Interviewer: An asparagine stands out among the hydrophobic side chains on one helix of our target, a post-transcriptional regulator from Traorella.

The target sequence is: MDSKLQHQIELAIAIKTSQLQRCDLKSITEQHVRDTLYGSVWKNRPPKTFSKAVDDIFKITVNEIVAYLSSQAIILGGQMDESELDALIGEYSW

The starting nanobody, numbered sequentially, is: DVQLQASGGGSVQAGGSLRLSCVASQNVDDFNFVGWYRQVPGSQRERVALIIGKDIFYAGSVEGRFTISRDNAKNSIYLQMNNLKPEDSAVYYCRAFSSSNYWGQGTQVTVSS

How does it meet that asparagine?

Designer: Its CDR1 loop hydrogen-bonds to that residue, target Asn63, while CDR2 and CDR3 cover hydrophobic surface nearby. Every structure and outcome here is computed, not measured.

Interviewer: Binder Asn32 rests against target Asn63 and bonds to it through its backbone. Will the target be bound less tightly after Asn32→Ser?

Designer: No, more tightly, by prediction, so this becomes the baseline. Ser32 hydrogen-bonds to Asn63, including its backbone, and also touches target Val66 and Ala67. A smaller side chain probably nestles closer to the helix.

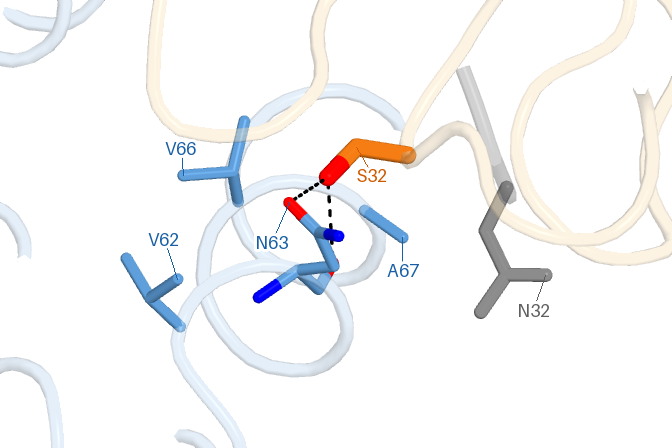
Asn32→Ser beside target Asn63, Val66 and Ala67, with the old side chain gray, the new one orange and target residues blue. Dashes in these pictures mark polar contacts in a single prediction; the text counts only contacts that most of the models share.

Interviewer: From that position against the helix, does Ser32→Arg weaken or strengthen binding?

Designer: It greatly weakens predicted binding. No reliable pose emerges, perhaps because arginine has too little room.

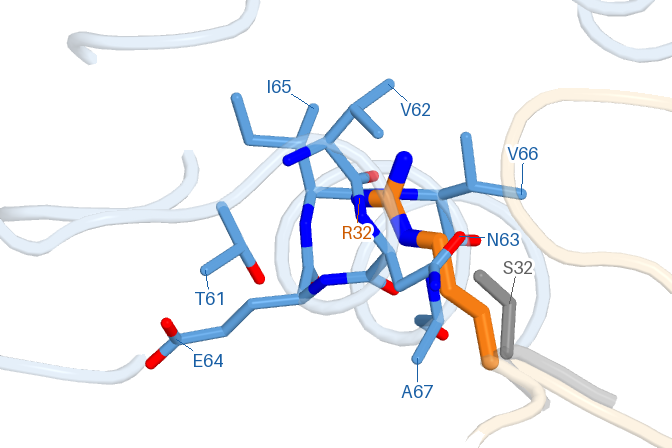
Ser32→Arg on the earlier pose, near target Asn63, Val66 and Ala67.

Interviewer: Binder Asp55 hydrogen-bonds to target Ser71 and touches Ile75; binder Arg95 grazes target Ile89 and Glu91. Do Asp55→Gly and Arg95→Lys together strengthen or weaken the complex?

Designer: They weaken the modelled complex sharply, leaving its arrangement uncertain. Neither substitution can be blamed individually.

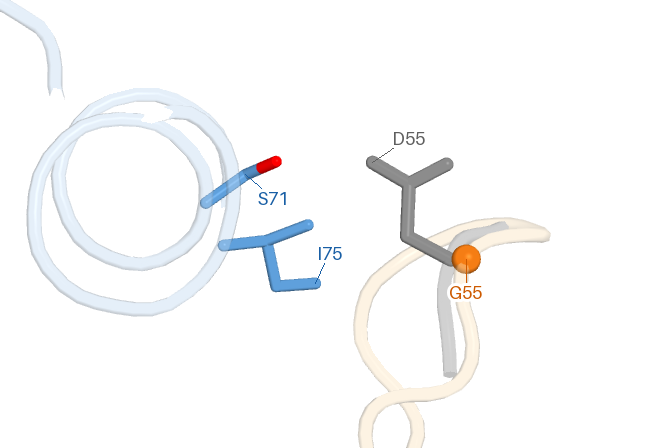
Asp55→Gly on the earlier pose, near target Ser71 and Ile75.

Interviewer: Binder Leu50 only brushes target Ile74. True or false: Leu50→Thr would outperform the baseline.

Designer: False, it is predicted to fall far short. Threonine still brushes Ile74, but binder Ser32 loses its hydrogen bonds to Asn63. Leucine may support the surrounding loops.

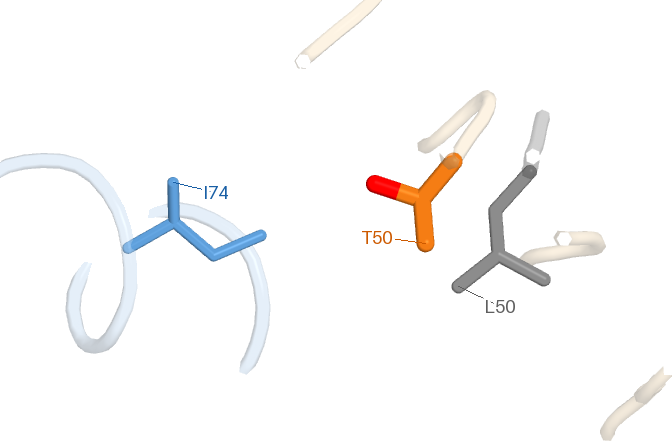
Leu50→Thr beside target Ile74.

Interviewer: What would you expect from Asp55→Ser alone, at the contact with target Ser71 and Ile75?

Designer: Expect much weaker binding, with no dependable pose. Serine can hydrogen-bond too, so aspartate's charge, reach or shaping of CDR2 may matter.

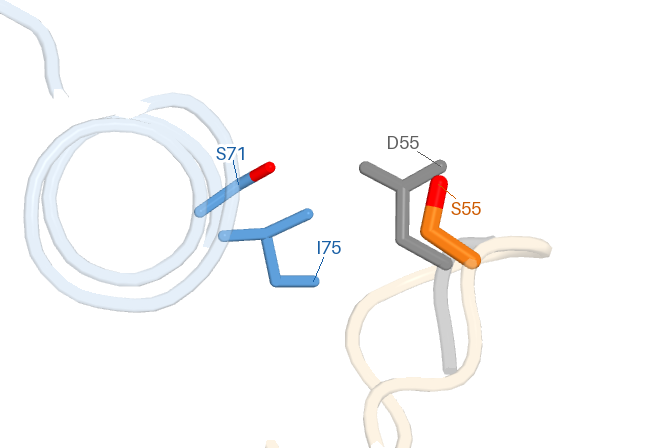
Asp55→Ser on the earlier pose, near target Ser71 and Ile75.

Interviewer: Binder Phe33 lies against target Val66 and Ile89. Will binding be looser with Phe33→Trp plus Asp55→Thr, at that Ser71 contact?

Designer: Yes, far looser in the prediction, and the placement is unclear. Tryptophan may crowd the site, but losing aspartate could suffice.

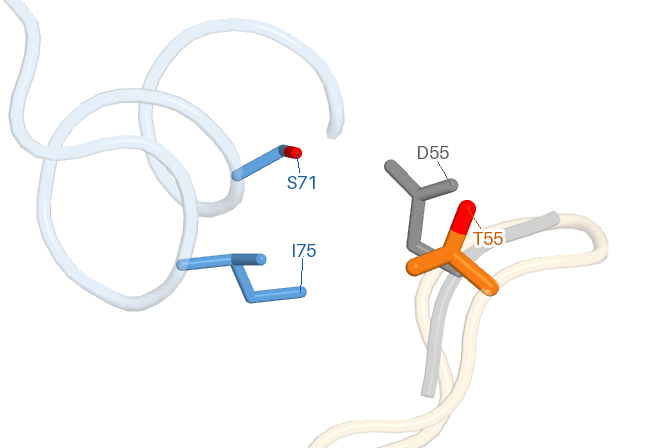
Asp55→Thr on the earlier pose, near target Ser71 and Ile75.

Interviewer: Binder Ser100, in CDR3, has no consistent target contact. Does Ser100→Arg weaken or strengthen binding?

Designer: It strengthens predicted binding and joins the baseline. Arginine has no consistent partner either, so contacts don't explain the gain. Longer-range attraction to the site's acidic residues is one possibility.

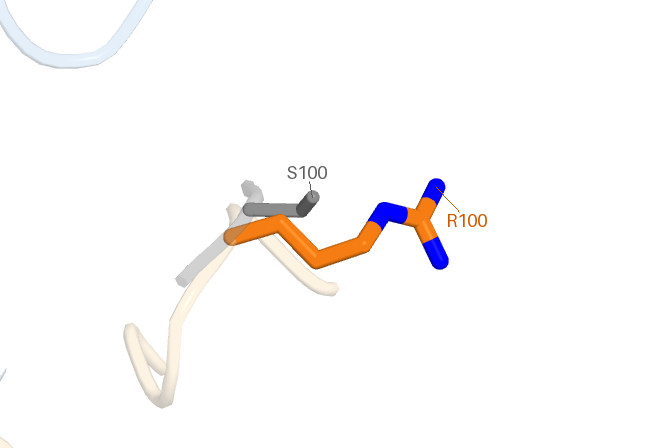
Ser100→Arg, with no target residue close enough to draw.

Interviewer: Binder Asp30 bonds through its backbone to target Asn63, and binder Phe57 covers target Ile74 and Ile75. Do Asp30→Leu and Phe57→Val strengthen or weaken the complex?

Designer: They strengthen the modelled complex, and both carry forward. Each position keeps its contacts. Binder Arg95 gains a salt bridge to target Asp86, and binder Phe97 reaches target Val62, although Asp55 loses its bond to Ser71. The binder may settle differently, but neither substitution earns sole credit.

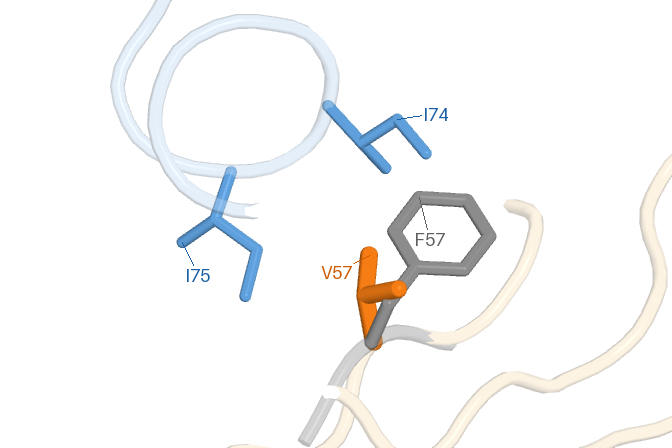
Phe57→Val beside target Ile74 and Ile75.

Interviewer: Binder Ser32 still bonds to target Asn63's backbone and touches Val66 and Ala67. True or false: Ser32→Thr would beat the baseline.

Designer: False, its predicted binding is far weaker. Threonine still bonds to Asn63, though not to its backbone, while binder Leu30 loses its bond and binder Ile52 loses some packing. The extra methyl probably disturbs a close fit.

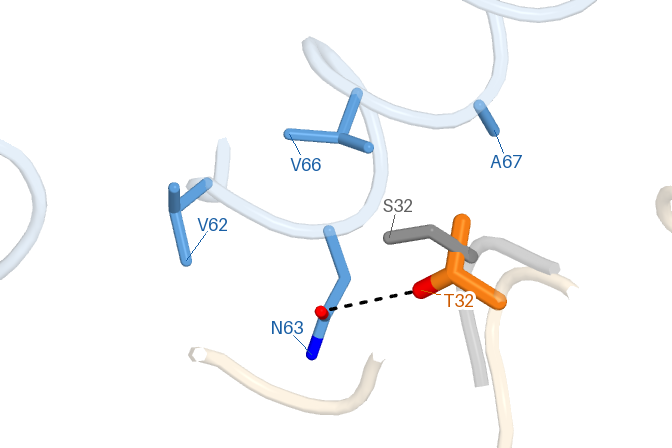
Ser32→Thr beside target Asn63, Val66 and Ala67.

Interviewer: Binder Ser99 makes a backbone hydrogen bond to target Asn63. What would you expect from Ser99→Asp?

Designer: Expect much weaker binding. Aspartate hardly reaches Asn63, binder Ser98 loses its bond there, and Phe97 leaves target Leu25 and Val62. Repulsion from target Asp24 may displace the loop.

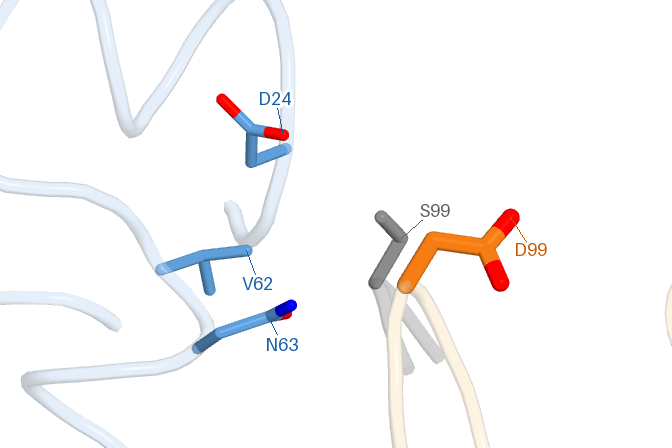
Ser99→Asp near target Asp24, Val62 and Asn63.

Interviewer: Both binder serines, 32 and 99, bond to target Asn63. Will the target be held less tightly after Ser32→Asn with Ser99→Lys?

Designer: Yes, much less tightly by prediction, with no trustworthy pose. Restoring asparagine undoes an earlier gain, so lysine's own effect is unknown.

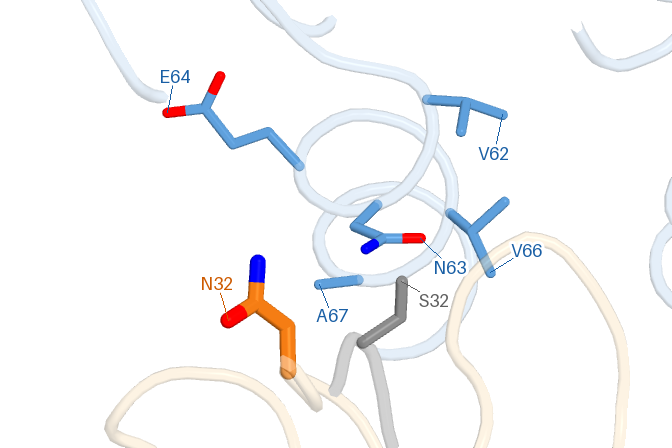
Ser32→Asn near target Asn63, Val66 and Ala67.

Interviewer: Binder Ser32 sits against target Asn63, and binder Asp55 now touches only target Ile75. Does Ser32→Asp with Asp55→Asn weaken or strengthen binding?

Designer: It weakens computed binding severely, and no clear pose forms. Either could be responsible, though aspartate brings both bulk and charge near target Glu64.

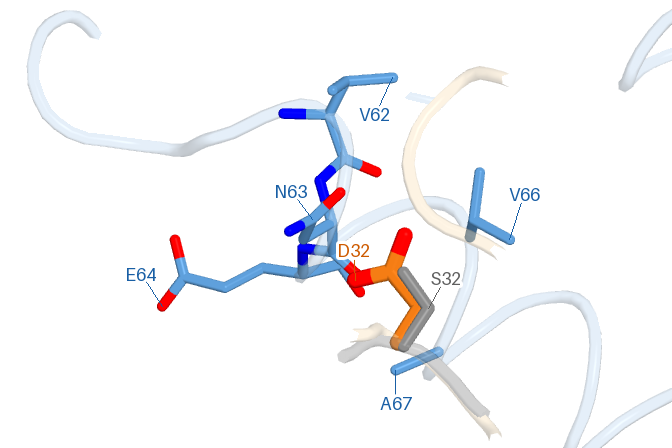
Ser32→Asp on the earlier pose, near target Asn63, Glu64 and Ala67.

Interviewer: Binder Ser98 hydrogen-bonds to target Asn63. Does Ser98→Gly strengthen or weaken the complex?

Designer: It weakens the predicted complex greatly. Glycine scarcely touches Asn63, and binder Phe97 slips off target Leu25 and Val62. Losing the hydroxyl and adding flexibility probably loosens CDR3.

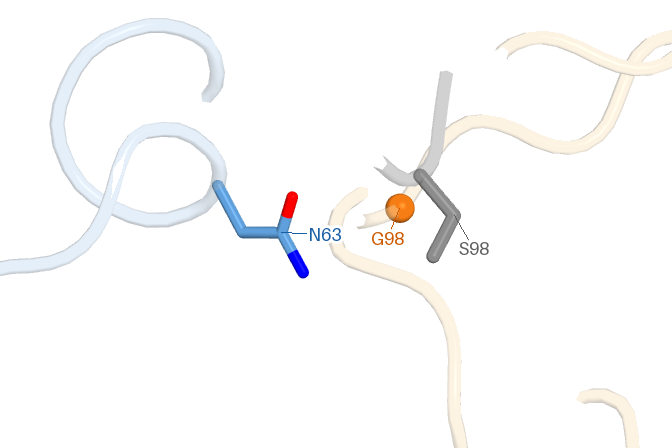
Ser98→Gly beside target Asn63.

Interviewer: Binder Phe97 contacts target Leu25, Val62, Val66 and Ile89, next to Ser98's bond with Asn63. True or false: Phe97→Arg with Ser98→Ile would outperform the baseline.

Designer: False, it is expected to do far worse, and its position is unresolved. The pair puts charge in a hydrophobic patch and removes a hydroxyl; either could hurt.

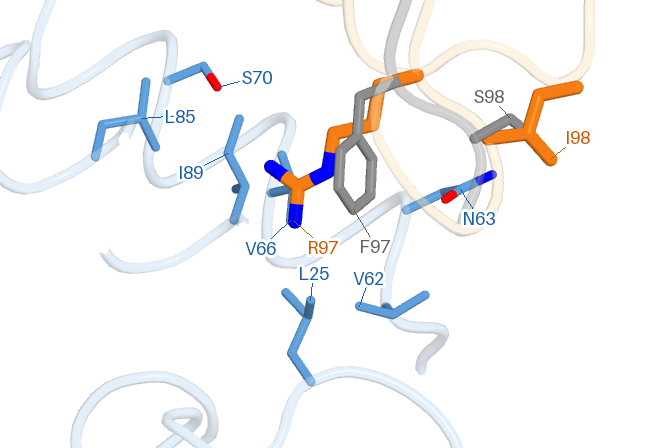
Phe97→Arg and Ser98→Ile on the earlier pose, near target Leu25, Val62, Asn63, Val66 and Ile89.

Interviewer: Binder Ile52 spans target Ala67, Ser70, Ser71, Ile74 and Ile75. What would you expect from Ile52→Val?

Designer: Expect weaker binding. Valine keeps the other contacts but misses Ala67 and Ile74, so isoleucine's extra carbon probably fills useful space.

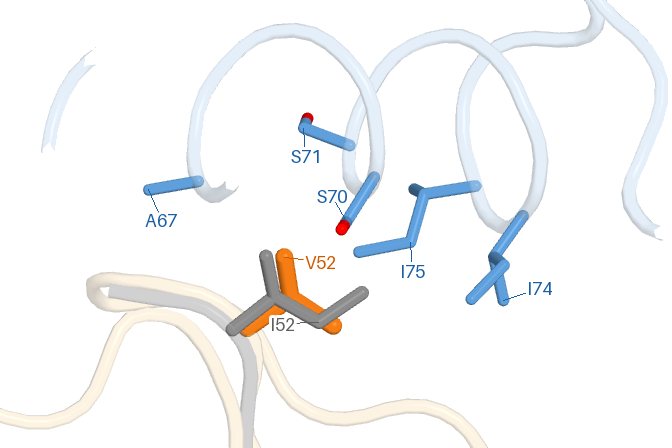
Ile52→Val beside target Ala67, Ser70, Ser71, Ile74 and Ile75.

Interviewer: Binder Leu50 skims target Ile74, and binder Phe97 fills the patch around target Val66. Will binding be looser after Leu50→Val with Phe97→Pro?

Designer: Yes, far looser as modelled, without a credible pose. Proline removes the aromatic ring and constrains the backbone, but shortening Leu50 may also contribute.

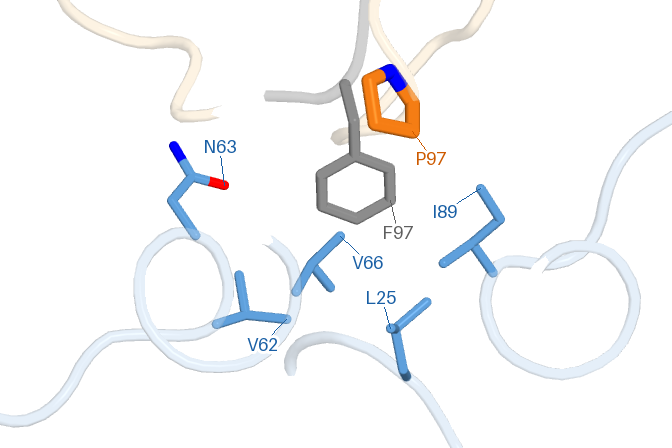
Phe97→Pro on the earlier pose, near target Leu25, Val62, Val66 and Ile89.

Interviewer: Which design comes out best?

Designer: The one carrying Asp30→Leu, Asn32→Ser, Phe57→Val and Ser100→Arg. Its predicted binding is far better than the start's, with moderate confidence in the interface.

Its sequence is: DVQLQASGGGSVQAGGSLRLSCVASQNVDLFSFVGWYRQVPGSQRERVALIIGKDIVYAGSVEGRFTISRDNAKNSIYLQMNNLKPEDSAVYYCRAFSSRNYWGQGTQVTVSS

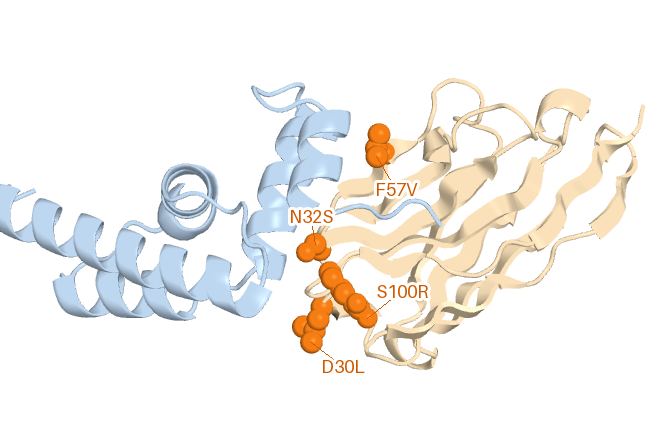
The final complex, with the target pale blue, the binder pale orange and side chains differing from the start as orange spheres.

Interviewer: What does this target want from a binder?

Designer: The predictions favor hydrogen bonds around target Asn63, from small serines at binder positions 32, 98 and 99 and the backbone at 30. Beside these they favor hydrophobic packing: binder Phe97 and Phe33 against target Val66 and Ile89, and binder Ile52 and Val57 against target Ile74 and Ile75. Binder Arg47 and Arg95 pair with target Glu82 and Asp86, and arginine is preferred to serine at binder position 100.

On the binder, they disfavor anything larger than serine at 32, glycine at 98, aspartate at 99, and shortening Ile52. They also favor keeping Leu50 and Asp55, however modest their direct contacts look.